Mutating a nanobody against a clostridial plasmid stabilization protein

The target was a plasmid stabilization protein from Clostridia, or possibly one domain of it: MQVTYSKTASKYVSSLDKPTKLRIRQGIEGLTFEPPKGDIKLLQGKDNIYRLRIGKYRILYYYIELVDGNIGLNITHIGSRGEIYK

The starting binder was this nanobody: AVQLQASGGGFVQPGGSLRLSCAASGFTFSIIIMGWFRQAPGKEREFVSAIVLDIDTTYYADSVKGRFTISRDNSKNTVYLQMNSLRAEDTATYYCAAGSGYRGLRERYYDYWGQGTQVTVSS

Co-folded model of the target and the binder:
């Protein structure tokens, strides 16, 4: 499954220490499994926006069908609880 | 309803450039994705490019990667397709499309379609 990070999410991850980066990347990898693994919640509102919780971090994401029929995973935002739900 | 107006097509020599525009009007609040498709005579309509408006993620068909660039106007519901290094096989009617969900890039996920604009690349 192809995983794409938004510019904002990529920047946030690059600012984190190495153990935290690894923890977040492993959690995001769990979203590529069938069924997806993790502390997952569907957010109310727009179609197919989910939140993955990893400790104090929240990852907002969605799945998108690509032109070849494969599914991609788009990571839109990463932050702490106070940062992500403004 | 949403209306899409595509423009910017024309006649150009191989290696040339054109810029297509697609303006959305009406109840545009629900639009999440905008894209371009093209159809040459006797062929099925094919995906060219799309942009997911909320995060500015862009997608391209392999045949146009590196030559075409999709972009949008921040203050308007308008997307652009900059087409460089044009080839004869780019000759087609180009259609702008818009969708209201995050579900996919394939044409069935686009709820609104504009009138086509003709692009002709010939020496």
């Amino acid at each position: 499954m192809q995983v794409t990070y938004s510019k904002t999410a990529s920047k946030y991850v690059s600012s984190l220490d190495k153990p935290t980066k690894l923890r977040i990347r492993q959690g995001i990898e769990g979203l590529t499994f069938e069924p997806p693994k993790g502390d997952i919640k569907l957010l109310q509102g727009k179609d197919n926006i989910y939140r993955l919780r990893i400790g104090k971090y929240r990852i907002l994401y969605y799945y998108i069908e690509l032109v070849d029929g494969n599914i991609g995973l788009n990571i839109t935002h990463i932050g702490s609880r106070g940062e992500i739900y403004k | 309803a949403v209306q899409l107006q595509a423009s910017g097509g024309g006649f150009v020599q191989p290696g040339g450039s054109l810029r297509l525009s697609c303006a959305a009007s009406g109840f545009t609040f629900s639009i999440i994705i905008m894209g371009w498709f093209r159809q040459a005579p006797g062929k099925e309509r094919e995906f060219v490019s799309a942009i997911v408006l909320d995060i500015d993620t862009t997608y391209y068909a392999d045949s146009v990667k590196g030559r075409f660039t999709i972009s949008r106007d921040n203050s308007k519901n308008t997307v652009y397709l900059q087409m460089n290094s044009l080839r004869a096989e780019d000759t087609a009617t180009y259609y702008c499309a818009a969708g209201s969900g995050y579900r996919g890039l394939r044409e069935r996920y686009y709820d609104y379609w504009g009138q086509g604009t003709q692009v002709t690349v010939s020496s």

The site lay mostly on the target's strands, including Tyr62 through Leu66, and on neighboring loops. Numbering is sequential along each chain, with no antibody scheme. All structures and binding effects here were model predictions, and experiments might show otherwise.

The first design carried S30D in CDR1, where Ser30 had no lasting target contact. Predicted affinity held about steady. Asp30 made no lasting contact either, which probably explains the tolerance, and the starting sequence remained the working design.

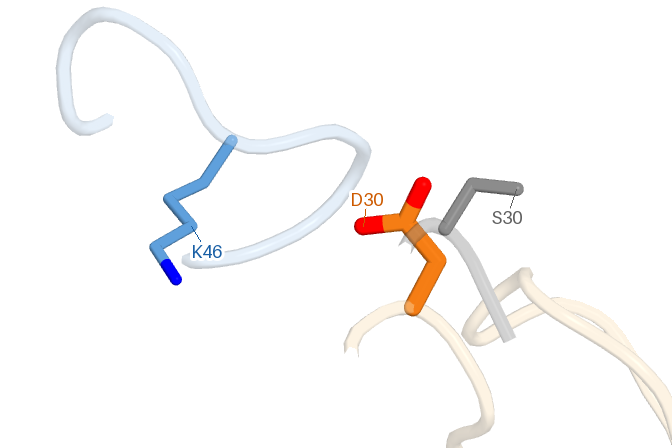
S30D is shown with target Lys46, with the old side chain gray, the new one orange and the target blue. Throughout, dashed lines are the polar contacts of just the one model drawn; the text counts only contacts that most of the models share.

Next came Y59F with G104L. In CDR2, Tyr59 lay against target Leu66 and hydrogen-bonded to Asn74, while Gly104 in CDR3 grazed target Ile64 and Glu65. Modeled binding appeared greatly diminished, with no reliable pose, and the pair was dropped. Losing the hydroxyl or crowding the glycine's space could each have been responsible.

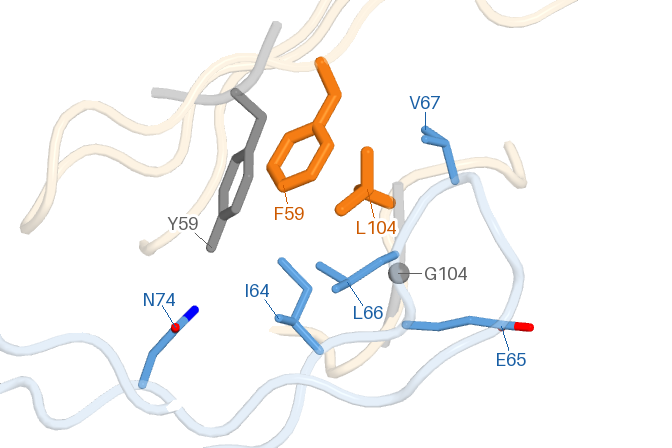
Y59F and G104L are shown with target Ile64, Glu65, Leu66, Val67 and Asn74.

V52I enlarged a CDR2 valine that brushed target Tyr62 and Ile64. When it was modeled, the complex was essentially unaffected. Isoleucine also reached target Asn74, but its contacts were apparently too light to matter. Valine stayed.

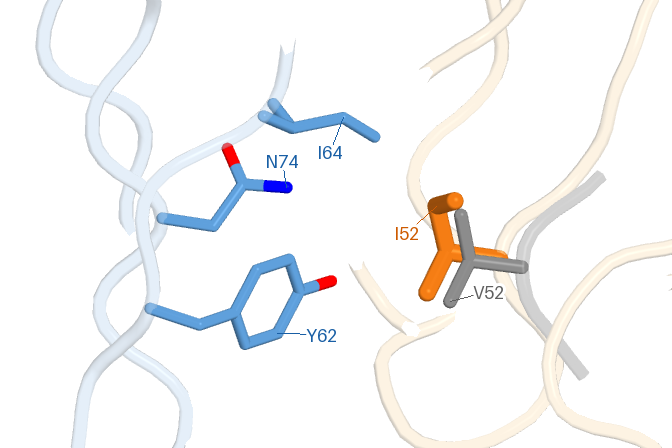
V52I is shown with target Tyr62, Ile64 and Asn74.

L53F and T57R came together in CDR2, where Leu53 had no regular partner and Thr57 grazed target Thr4 and Asn74. Predicted affinity rose, making this the working design. Arg57 hydrogen-bonded to target Gln2 and rested on Thr4, and binder Asp54 gained a hydrogen bond to target Tyr62, although binder Tyr59 lost its own to target Asn74. Phe53 found no partner. Arginine's reach may have helped, but neither mutation was tested alone.

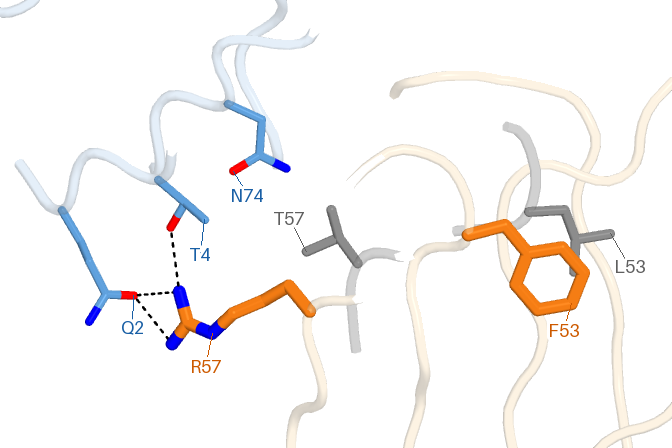
T57R and L53F are shown with target Gln2, Thr4 and Asn74.

R103D reversed the charge of a CDR3 residue whose backbone hydrogen-bonded to that of target Glu65. Computed binding appeared far weaker, and no trustworthy pose emerged. Aspartate has the same backbone groups, so I would suspect repulsion from nearby target Asp47. Arginine was retained.

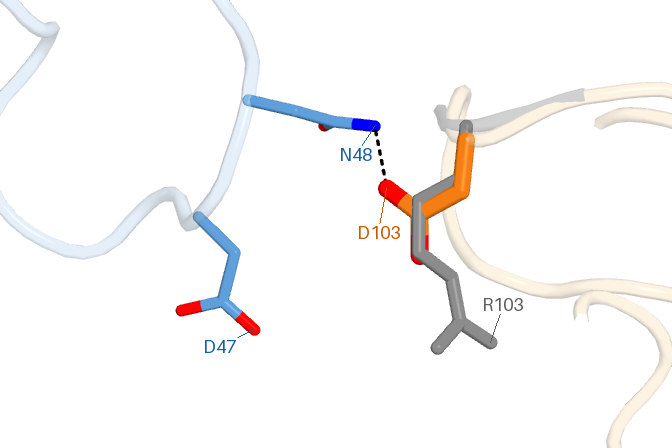
R103D is shown with target Asp47 and Asn48.

Y102W was paired with G104M. Binder Tyr102 packed against target Ile49 and Tyr62 and made a backbone hydrogen bond to Asn48, while binder Gly104 skimmed target Ile64 and Glu65. The modeled complex was severely destabilized, with no dependable placement, and both were discarded. As with G104L, bulk replacing glycine was a suspect, though tryptophan could also have fitted poorly.

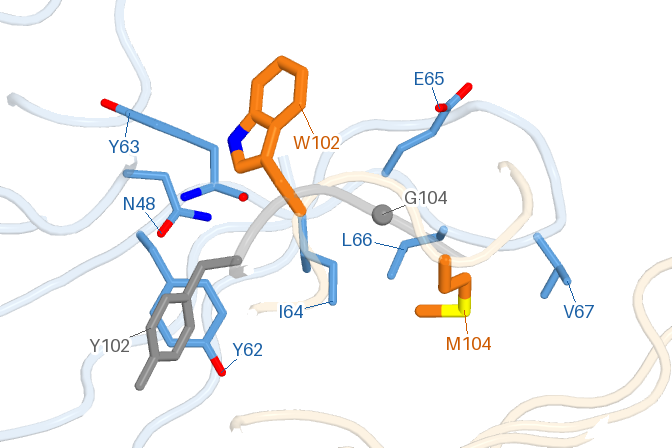
Y102W and G104M are shown with target Asn48 and Tyr62 through Val67.

Another design combined V52I with Y102K, changing the lightly touching valine and the tyrosine resting on target Ile49 and Tyr62. Expected affinity stayed about level, and neither was kept. Ile52 packed against target Ile64, while Lys102 held no steady contact. Binder Arg103 took over the packing on target Ile49 and Tyr62, perhaps compensating for the missing ring.

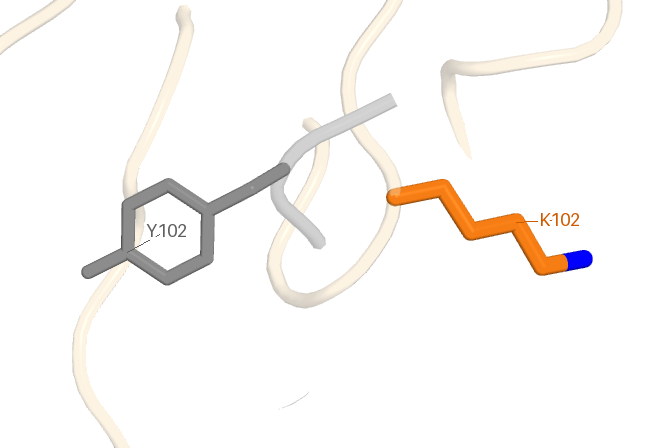
Y102K is shown with the old binder laid onto the new pose.

R57D replaced the arginine contacting target Gln2 and Thr4. Predicted binding appeared sharply diminished, so Arg57 stayed. Asp57 hydrogen-bonded to target Tyr62 and Asn74, but binder Asp54 lost its bond to that tyrosine, and binder Ile55 left target Thr4 and Ser6. The new bonds seemingly came at the price of a poorer CDR2 arrangement.

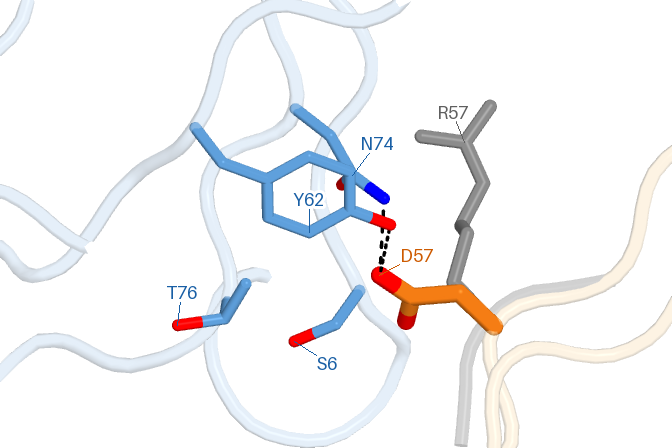
R57D is shown with target Ser6, Tyr62, Asn74 and Thr76, with the old binder laid onto the new pose.

R103S and Y109R changed two partners of target Glu65: Arg103 bonded to its backbone, and Tyr109 both packed against it and hydrogen-bonded to it. When modeled, the complex was greatly destabilized and could not be placed reliably. The pair was rejected. A disrupted grip on that glutamate was plausible, though the mutations' effects could not be separated.

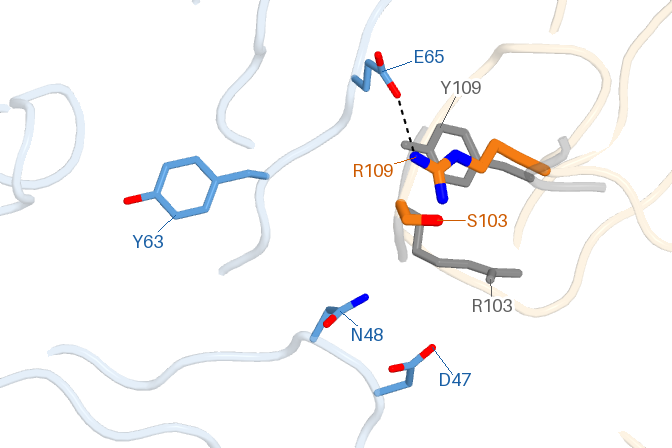
R103S and Y109R are shown with target Asp47, Asn48, Tyr63 and Glu65.

G101V came with R106Y. Gly101 grazed target Asp47, while Arg106 formed a salt bridge with target Glu65 and a hydrogen bond to Val67's backbone. Predicted affinity fell, and neither was adopted. Val101 still only grazed its neighbor, and Tyr106 packed against target Glu65 and Val67. That packing may have been a poor substitute for charge pairing, or valine may have strained the loop.

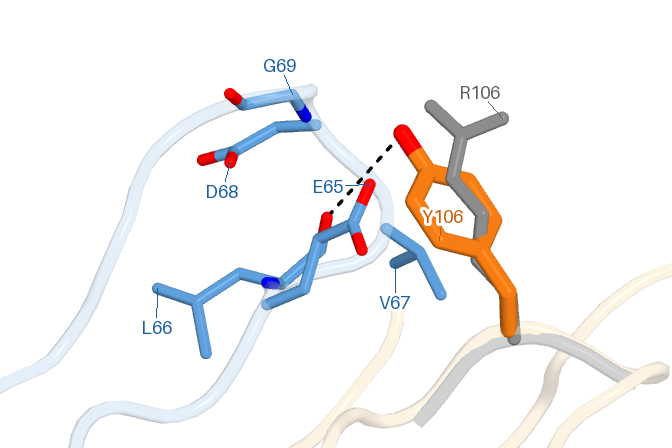
R106Y is shown with target Glu65 through Gly69.

G99S altered a CDR3 glycine with no persistent target contact. In its presence, computed binding appeared enhanced, and it joined the working design. Ser99 had no persistent contact either, though binder Asp54 gained a hydrogen bond to target Thr76. The benefit was presumably indirect, perhaps through a less flexible loop.

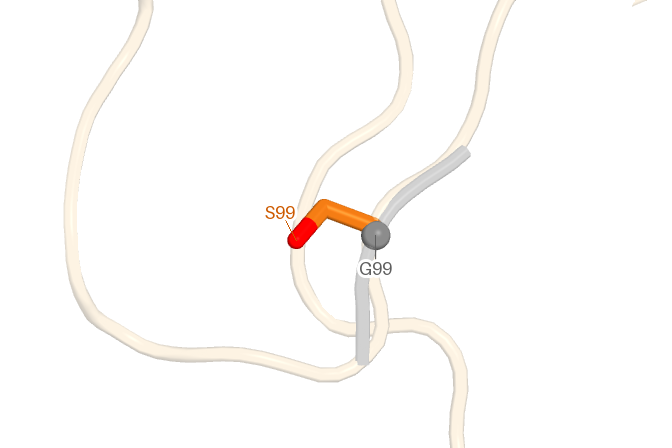
G99S is shown, with no target residue close enough to draw.

I32L and R103I followed. Ile32 in CDR1 had no regular target partner, whereas Arg103 now made a salt bridge with target Asp47 besides its backbone bond to Glu65. The modeled complex was destabilized, and both were dropped. Leu32 remained unengaged, while Ile103 kept the backbone bond and leaned on target Asn48. The lost salt bridge was a likely cost, although the pairing left that unproven.

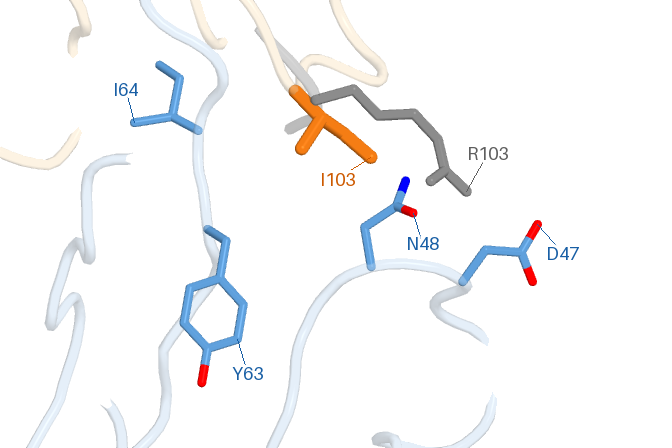
R103I is shown with target Asp47, Asn48, Tyr63 and Ile64.

V52I was tried on this newer background, where Val52 brushed target Tyr62, Ile64 and Asn74. Predicted affinity held roughly steady, so valine remained. Ile52 packed against target Ile64 as binder Leu105 lost that contact, suggesting an even trade.

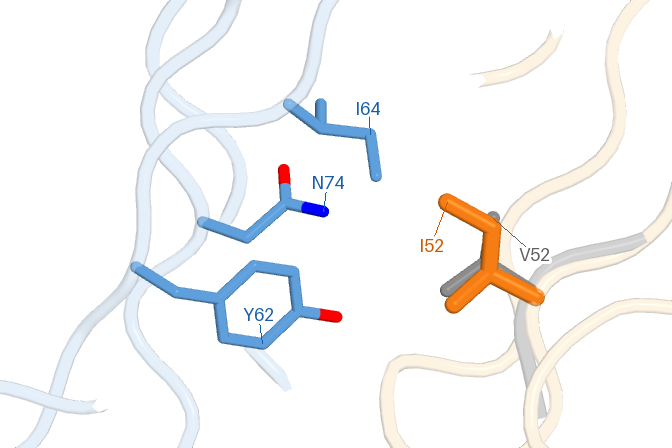
V52I is shown beside target Tyr62, Ile64 and Asn74.

Y102R was combined with L105Y. Tyr102 contacted target Asn48, Ile49 and Tyr62, while Leu105 covered target Ile64, Leu66 and Val67 and bonded backbone to backbone with Glu65. Modeled binding appeared enhanced, and both entered the working design. Arg102 preserved the packing on target Ile49 and Tyr62. Tyr105 kept leucine's contacts and added a hydrogen bond to target Asn74, while binder Ile55 and Asp56 engaged target Lys7. A ring with a polar tip plausibly suited this hydrophobic patch with its polar rim, but the credit belonged to the pair.

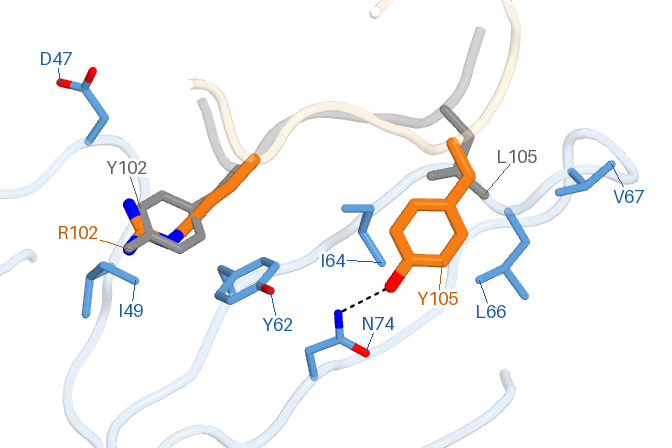
L105Y and Y102R are shown with target Asp47, Ile49, Tyr62, Ile64, Leu66, Val67 and Asn74.

D56G removed a CDR2 side chain that packed against target Lys7 and formed a salt bridge with it. When modeled, the complex was strongly destabilized. Glycine scarcely reached the lysine, so lost charge pairing and perhaps a looser loop were the likely causes. Asp56 stayed.

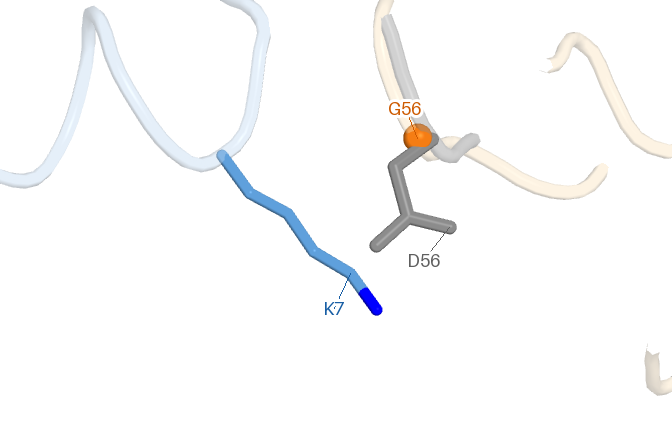
D56G is shown with target Lys7.

V52Y put a ring where valine lightly touched target Tyr62. Predicted affinity fell steeply, with no credible pose, and the mutation was rejected. The position apparently had room for isoleucine but not tyrosine.

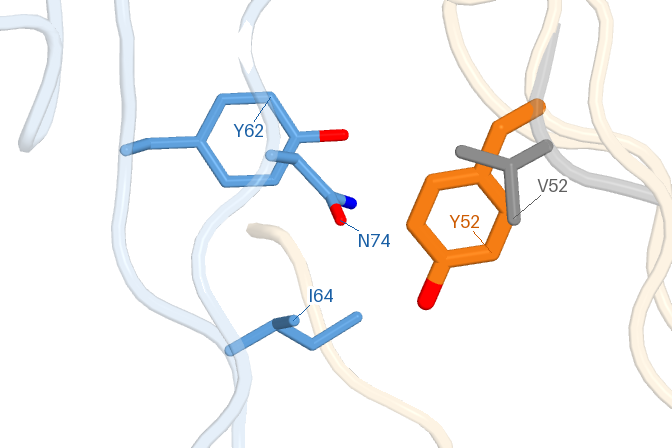
V52Y is shown with target Tyr62, Ile64 and Asn74.

Y59S and R102A shortened a tyrosine grazing target Thr4 and Asn74 and an arginine lying on target Ile49 and Tyr62. Computed binding appeared greatly diminished, and neither was kept. Ser59 merely brushed target Val67, Ala102 retained only target Tyr62, and CDR2 lost its backbone bond and Asp56's packing with target Lys7. Either truncation might have shifted how the binder sat.

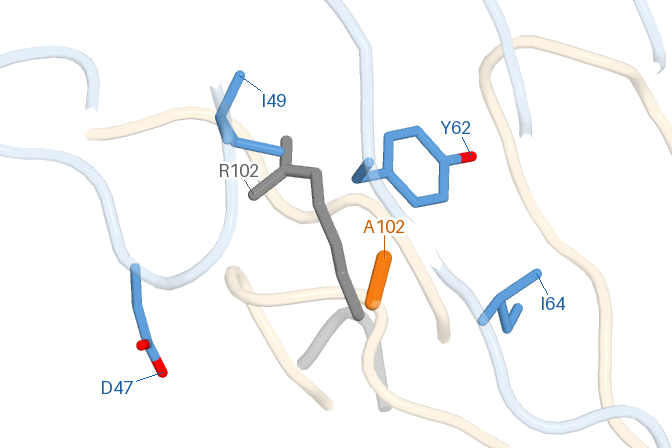
R102A is shown with target Asp47, Ile49, Tyr62 and Ile64.

The best design overall carried L53F, T57R, G99S, Y102R and L105Y, and was predicted to bind far better than the start: AVQLQASGGGFVQPGGSLRLSCAASGFTFSIIIMGWFRQAPGKEREFVSAIVFDIDRTYYADSVKGRFTISRDNSKNTVYLQMNSLRAEDTATYYCAASSGRRGYRERYYDYWGQGTQVTVSS

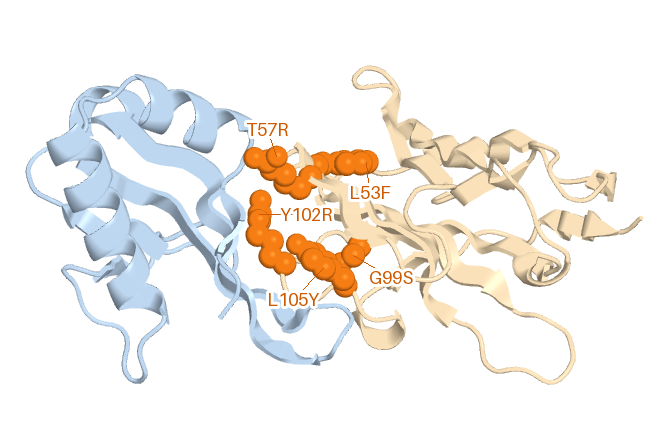
The final complex is shown with the target pale blue, the binder pale orange and the mutated side chains as orange spheres.

The predictions favored a CDR3 built around target Glu65, with backbone bonds from binder Arg103 and Tyr105, salt bridges from Arg106 and Arg108, and a hydrogen bond from Tyr109. They also favored covering target Ile64, Leu66 and Val67 with binder Tyr105, helped at Val67 by framework Phe47, and keeping a long or aromatic side chain against target Ile49 and Tyr62. In CDR2, the preferred arrangement had acidic Asp56 facing target Lys7, long Arg57 over target Thr4, Asp54 bonded to target Tyr62, and Ile55 packed against target Ser6 and Thr76. Away from the contacts, serine was preferred to glycine at binder position 99.

In the binder, the predictions argued against aspartate at 57 or 103, glycine at 56 and tyrosine at 52. With less certainty, since these changes came in pairs, they also disfavored enlarging Gly104 or replacing Tyr59, Arg106 or Tyr109.